# Reading a nanobody's interface with FKBP1A, swap by swap

The target is the prolyl isomerase FKBP1A: MGVQVETITEGDGRTFPKKGQTVVVHYVGSLENGKKFDSSRDRNKPFKFIIGRCEVIRGWEEGVAQMSVGQRARLTCSPDFAYGATGHPGIIPPNATLTFDVELLRLE

The starting nanobody is: EVQLVESGGGVVQPGRSLRLSCAASGFTFSGYVMHWVRQAPGKGLEWIGNIFRDFPAYYNPSLKSLVTISRDDSTNTLYLQMNSLRAEDTAIYYCAREDFHIGRRYIVFDYWGKGTLVTVSS

Predicted starting complex, target first:
């Protein structure tokens, strides 16, 4: 339950996001069956958000906060840490477990 | 500059079919979730449905049997096919781009077309 963070590539181990910072990532998001539903890499444009502002799903709020700059990790988010029973119509079904390949590029 | 231009509206008799188009430019069309939304005279906005890449289109349940949404990423065009049109389908029809990122918690429409008017009347 919640979010599981599995390191793919180690980060610097010392530079972690703090509440209020802009986090810059690349990501690939997949459904439990492996179907990719979104990717900043396909758009060739990093995604930015302010951590601690509830701009992103809870799994990202908690999971990316555990990553250091340069780290690439697989985040597995249970439904209650993702889009819950509502899902995202047309894209994420209700009660979906989501998997993300996230690379923390920098903080701003 | 992002642009969305709807076309295909006009006066149509009840029971007929109509296909609307939305020409998109200024962005990587295939990377975005696209929506159709309509507004009948004196009414609020009514969501029709969306479509993303090769995923099946998703529809407002009340309209599902009447409409088909498709897209052609090679021509940057979104389509709305409407069948068995009724007077209550008279509305301005808008295409809209969703600023979707999978980390995002809520739907944000960042660009809208001007709309195209469909009038269902004899």
């Amino acid at each position: 339950m919640g979010v599981q963070v599995e390191t793919i590539t180690e980060g610097d181990g010392r530079t972690f996001p703090k509440k209020g910072q802009t986090v810059v990532v690349h990501y690939v998001g997949s459904l439990e069956n492996g179907k990719k539903f979104d990717s900043s890499r396909d758009r060739n444009k990093p995604f930015k958000f302010i951590i601690g502002r509830c701009e992103v799903i809870r799994g990202w709020e908690e999971g990316v906060a555990q990553m250091s700059v340069g780290q690439r990790a697989r985040l597995t988010c249970s439904p209650d840490f993702a889009y819950g029973a509502t899902g995202h119509p047309g894209i994420i079904p209700p009660n979906a477990t989501l998997t993300f390949d996230v690379e923390l590029l920098r903080l701003e | 500059e992002v642009q969305l231009v709807e076309s295909g509206g006009g006066v149509v008799q009840p029971g007929r079919s109509l296909r609307l188009s939305c020409a998109a430019s200024g962005f990587t069309f295939s990377g975005y979730v696209m929506h159709w939304v309509r507004q009948a005279p004196g009414k609020g906005l009514e969501w029709i449905g969306n479509i993303f890449r090769d995923f099946p289109a998703y529809y407002n349940p009340s309209l599902k049997s009447l409409v088909t949404i498709s897209r052609d990423d090679s021509t940057n065009t979104l389509y709305l096919q409407m069948n068995s049109l009724r007077a209550e389908d008279t509305a301005i029809y808008y295409c809209a781009r969703e600023d979707f990122h999978i980390g995002r918690r809520y739907i944000v429409f960042d660009y809208w077309g001007k709309g195209t008017l469909v009038t269902v009347s004899s």

The site on FKBP1A is a pocket lined by Tyr27, Phe37, Phe47, Trp60, Tyr83 and Phe100. Around it lie the charged Lys35, Asp38, Asp42 and Arg43, and a loop running from His88 to Ile91. The nanobody reaches in with CDR3, while CDR2 rests along the rim. Both chains are numbered sequentially, without an antibody numbering scheme.

All structures and outcomes here are computed, and none has been checked by experiment. Each step is compared with the parent, the best design so far.

## 1. I102Y

What happens with a ring in the pocket? I102Y replaces an isoleucine that touches the target's Tyr27, Trp60 and Phe100, among others. The variant ranks about the same, so the parent stays. Tyrosine gives up those deep contacts and hydrogen-bonds to the target's His88, apparently an even trade.

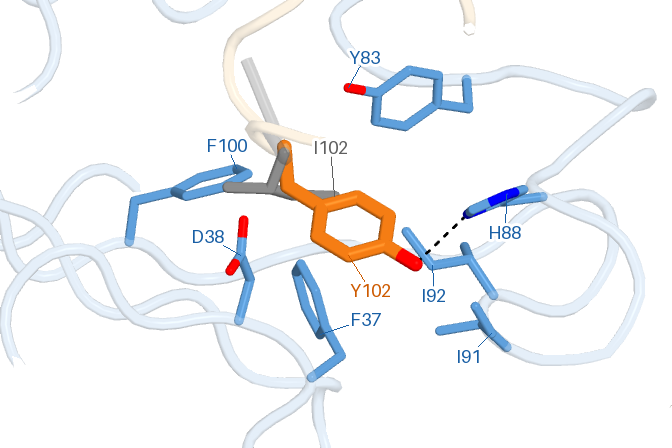
I102Y near the target's Phe37, Tyr83 and His88, with the old side chain gray, the new one orange and target residues blue. The close-ups each come from a single predicted structure, whose polar contacts are dashed; the text goes by what most predictions agree on, which may be fewer bonds.

## 2. R104L

Does the binder's Arg104 need its charge? It meets the target's Tyr83 through a backbone hydrogen bond. R104L leaves the ranking essentially unchanged and is set aside. Leucine keeps that bond and adds contact with the target's Phe47, suggesting that the backbone matters most here.

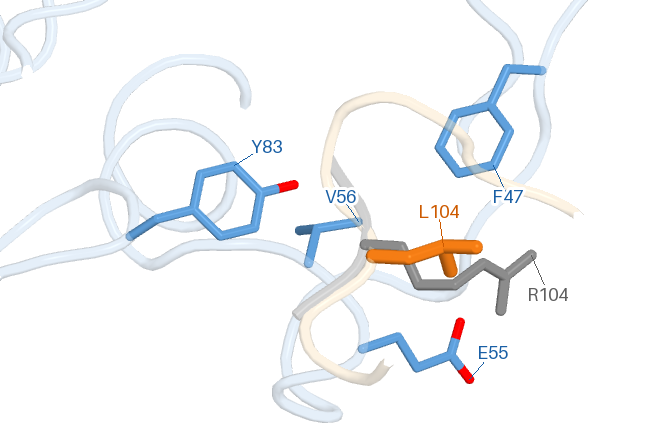
R104L beside the target's Phe47 and Tyr83.

## 3. G31Y

What does a large side chain do in CDR1? G31Y replaces a glycine that only grazes the target's Arg43. Predicted binding holds level, and the swap is not kept. Tyrosine lies against the target's Asp42 and Arg43 and bonds to the Asp42 backbone, contacts that bring no evident benefit.

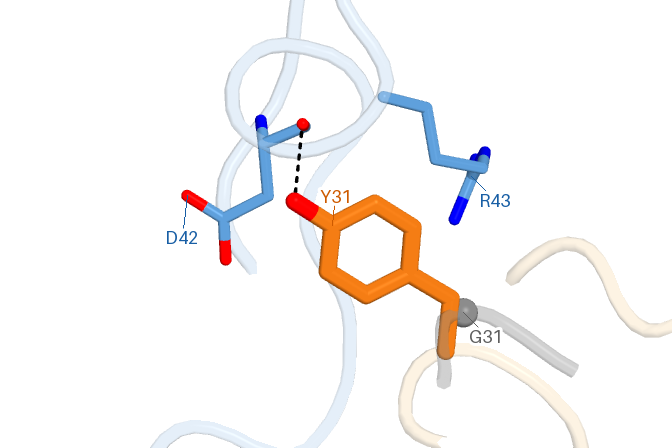
G31Y with the target's Asp42 and Arg43.

## 4. F100L

Must binder position 100 be aromatic? F100L removes a ring resting on the target's Asp38, His88 and Ile91. The result is roughly a tie, so phenylalanine stays. Leucine retains only Asp38 of these, but a new backbone bond to the target's Arg43 may compensate.

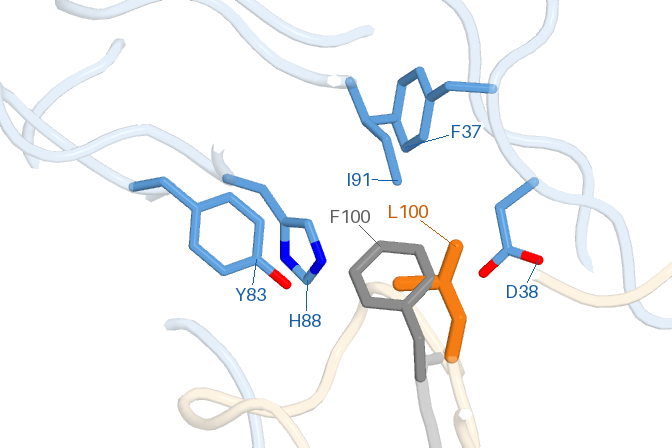
F100L among the target's Asp38, His88 and Ile91.

## 5. H101Y

Can one ring stand in for another? H101Y replaces a histidine that hydrogen-bonds to the target's Tyr27 and Arg43 and touches Phe47. The ranking hardly moves, and the parent is retained. Tyrosine keeps just the Phe47 contact, so those hydrogen bonds probably contribute little.

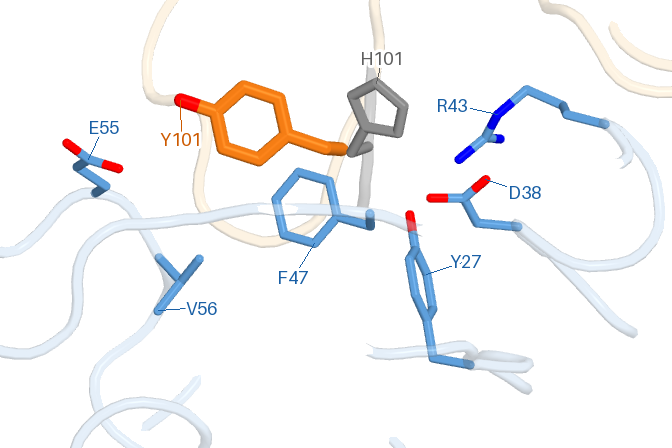
H101Y near the target's Tyr27, Arg43 and Phe47.

## 6. F52Y

What difference does a hydroxyl make? F52Y adds one to a CDR2 ring that leans on the target's Phe37. This design ranks better and becomes the parent. Tyr52 still touches Phe37, now hydrogen-bonds to its backbone and also reaches the target's Ile91. Anchoring the ring with a directional bond is the likely gain, even though the binder's His101 lets go of the target's Arg43.

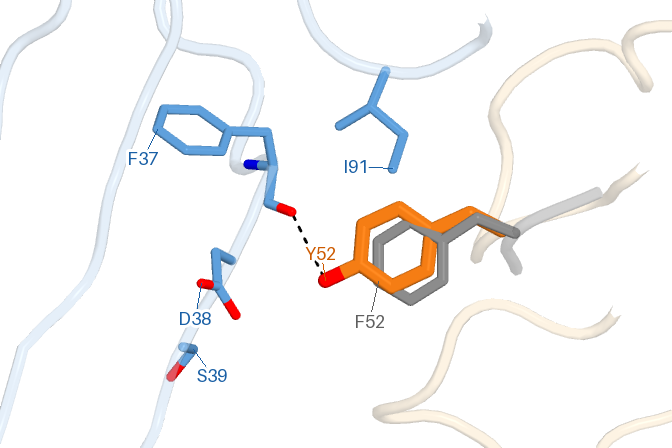
F52Y beside the target's Phe37 and Ile91.

## 7. F55L/G103M

What if CDR2 loses bulk while CDR3 gains it? F55L/G103M changes a phenylalanine covering the target's Leu31, Lys35, Lys36, Phe37 and Ile91, and a glycine skimming its Glu55, Val56, Ile57 and Tyr83. The pair ranks worse and is dropped. No reliable pose emerges, so lost ring packing and crowding by methionine are only possibilities.

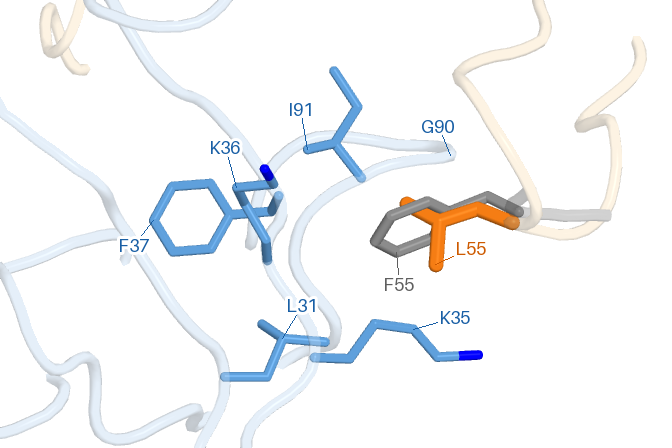
F55L, one of the two swaps, near the target's Lys35 and Phe37.

## 8. Y58L

How does leucine compare with tyrosine on the rim? Y58L replaces a ring lying on the target's Pro89 and Gly90. The variant is predicted to bind more weakly, so Tyr58 stays. The nanobody cannot be placed with confidence. Aromatic rings stack well on proline, and leucine may lack the flat face this spot needs.

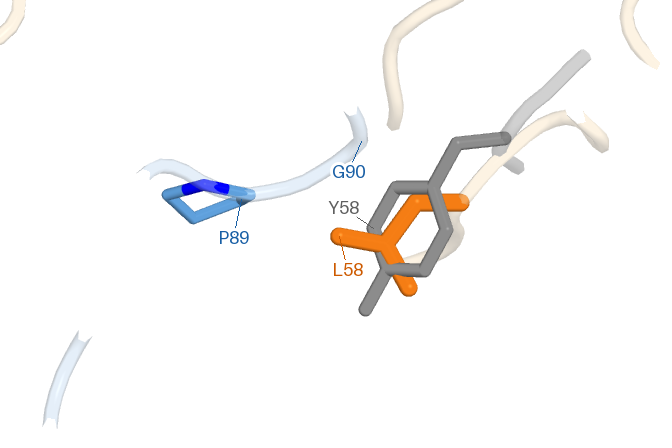
Y58L with the target's Pro89 and Gly90.

## 9. F55L/G103K

And with a charge at binder position 103? F55L/G103K again removes the ring over the target's Phe37, this time putting lysine where glycine brushes its Glu55 and Ile57. It ranks worse and is discarded, with no trustworthy pose to inspect. Both pairs share F55L and the loss of glycine, so either change could be responsible.

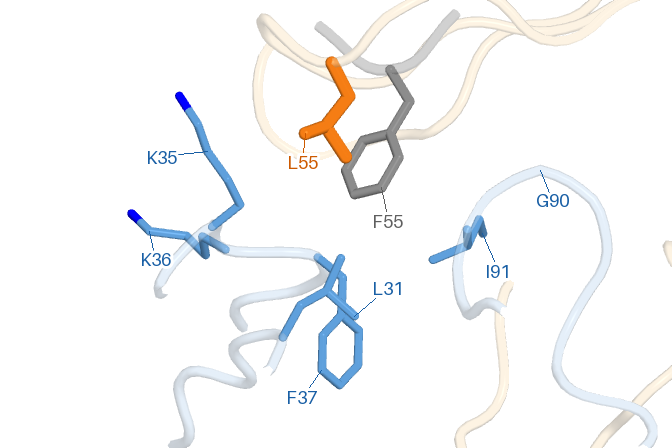
F55L, here paired with G103K, near the target's Leu31, Phe37 and Ile91.

## 10. Y52I/I102W

What comes of shifting aromatic bulk from rim to pocket? Y52I/I102W replaces the tyrosine bonded to the target's Phe37 and the isoleucine nestled against its Trp60 and Phe100. Predicted binding weakens, and the parent stands. The pose is too uncertain to read. Losing the hydroxyl's bond could explain the result, as could overfilling the pocket.

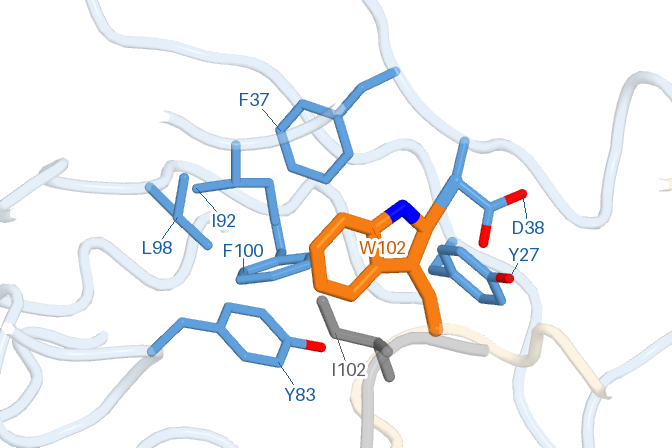
I102W, one of the two swaps, among the target's Tyr27, Tyr83 and Phe100.

## 11. I107Y

Does reach matter at binder position 107? I107Y replaces an isoleucine in marginal contact with the target's His88. It ranks level with the parent and is not adopted. Tyrosine settles against His88 and bonds to the target's Pro89 backbone, while the binder's Arg105 engages the target's Ala82 and Tyr83. The binder's Phe55 loses the target's Ile91, but the contacts do not clearly explain the tie.

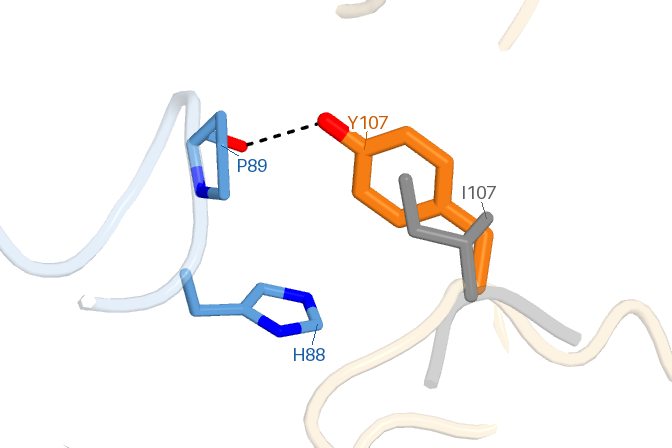
I107Y beside the target's His88 and Pro89.

## 12. G31L

How does an aliphatic side chain fare in CDR1? G31L revisits the glycine at the edge of the target's Arg43. The design is predicted to bind more tightly and is carried forward. Leucine contacts the target's Asp42 and Arg43, and the binder's Arg104 regains its backbone bond to the target's Tyr83. Tyrosine reached the same pair without benefit in an earlier parent, so shape or context may matter more than contact alone.

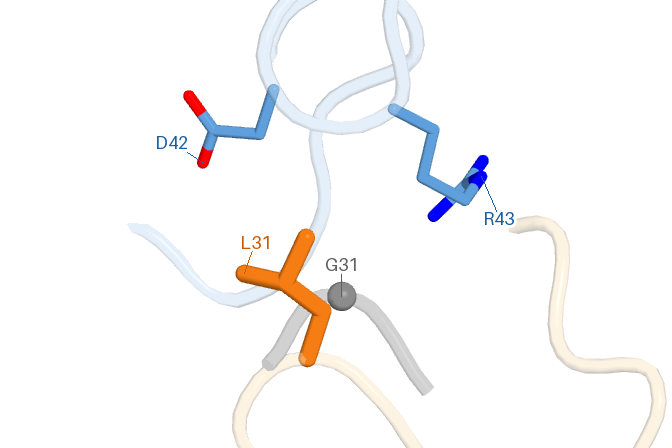
G31L with the target's Asp42 and Arg43.

## 13. I102A/I107R

What about less bulk in the pocket and a charge on the rim? I102A/I107R replaces two isoleucines, the first against the target's Tyr27, Tyr83, Ile92 and neighbors, the second against its His88. This design ranks far better and takes over as parent.

Ala102 still touches the target's Tyr27, Phe37, Asp38 and Phe100. Arg107 rests on His88 and bonds to the target's Pro89 backbone. Elsewhere, the binder's Arg53 forms a salt bridge with the target's Asp38, though close to the like-charged Arg43, and the binder's Leu31 slips off the target's Asp42. A smaller tip may let the loops settle differently, but neither swap is tested alone, so the credit belongs to the pair.

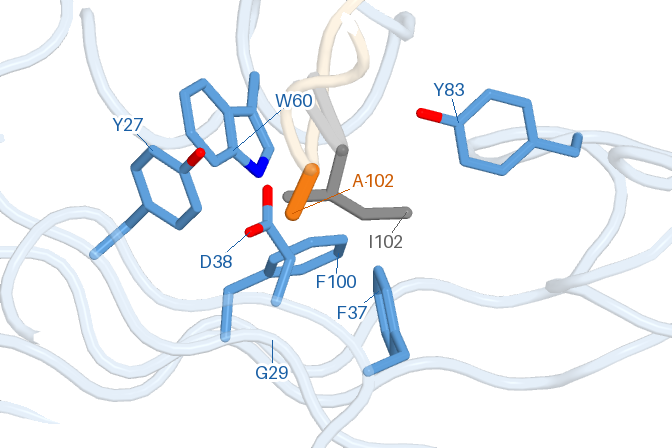
I102A, one of the two swaps, among the target's Tyr27, Phe37 and Phe100.

## 14. D54G

How much does a salt bridge at the edge count? D54G removes the aspartate paired with the target's Lys35. There is no clear change in rank, and aspartate stays. Glycine bonds to Lys35 through its backbone, and the binder's Arg53 loses its bridge to the target's Asp38. Perhaps competition from water makes these charge pairs worth little.

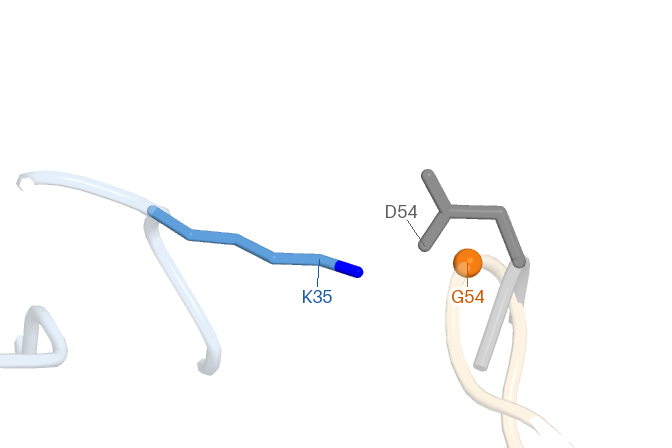
D54G beside the target's Lys35.

## 15. F100L/R105L

What do two leucines do in CDR3? F100L/R105L replaces the ring spanning the target's Phe37, Asp38, His88 and Ile91, and an arginine touching its Val56. The variant ranks worse and is left behind. Leu100 packs against His88 alone, while Leu105 keeps a backbone bond to the target's Glu55 and adds nearby packing. F100L was neutral earlier, so either losing arginine hurts or the ring matters more in this parent.

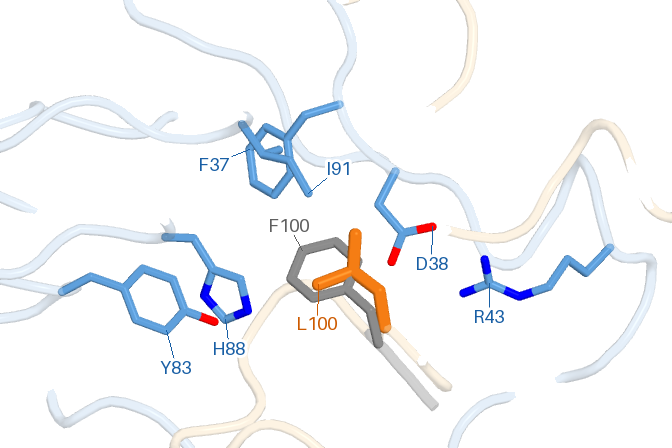
F100L, one of the two swaps, near the target's Phe37, Arg43 and His88.

## 16. Y52L

Is a hydrophobic side chain all that binder position 52 needs? Y52L replaces the tyrosine that touches the target's Phe37 and Ile91 and bonds to the Phe37 backbone. Binding is predicted to be weaker, so tyrosine remains. Leucine holds only Ile91, and neighboring CDR2 salt bridges are lost. As step 14 shed those bridges at no cost, losing Phe37 is the likelier cause.

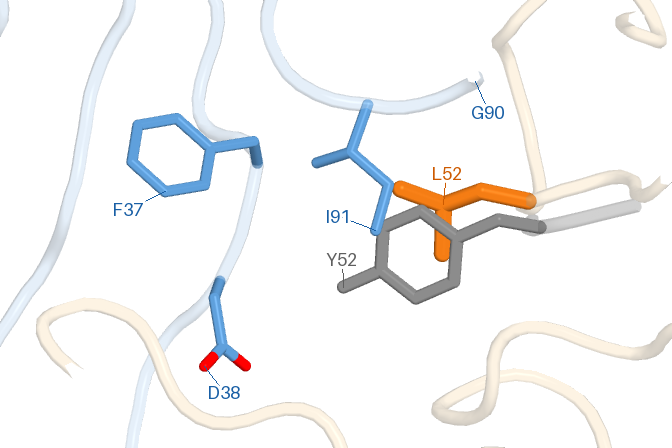
Y52L beside the target's Phe37 and Ile91.

## What FKBP1A wants from a binder

The best design overall carries G31L/F52Y/I102A/I107R: EVQLVESGGGVVQPGRSLRLSCAASGFTFSLYVMHWVRQAPGKGLEWIGNIYRDFPAYYNPSLKSLVTISRDDSTNTLYLQMNSLRAEDTAIYYCAREDFHAGRRYRVFDYWGKGTLVTVSS

It ranks far better than the start, and its predicted interface is moderately confident.

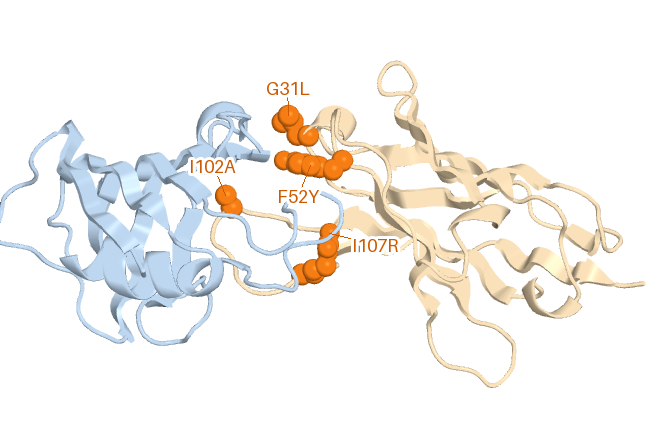
The final complex, with FKBP1A pale blue, the nanobody pale orange and the side chains of G31L/F52Y/I102A/I107R as orange spheres.

The predictions favor aromatic CDR2 residues on the rim: Tyr52 to pack against and hydrogen-bond to the target's Phe37, and Tyr58 to cover its Pro89 and Gly90. In CDR3 they favor a small Ala102 in the pocket together with Arg107 by the target's His88, while binder residues 103 to 105 attach largely through their backbone. In CDR1, leucine is preferred to glycine at position 31.

They argue against leucine at binder positions 52 and 58. Paired swaps also advise caution about replacing the binder's Phe55, Gly103, Phe100 or Arg105, or putting tryptophan at 102, although the individual costs are unresolved. Added contacts alone are a poor guide, since tyrosines at binder positions 31 and 107 make new ones without ranking better.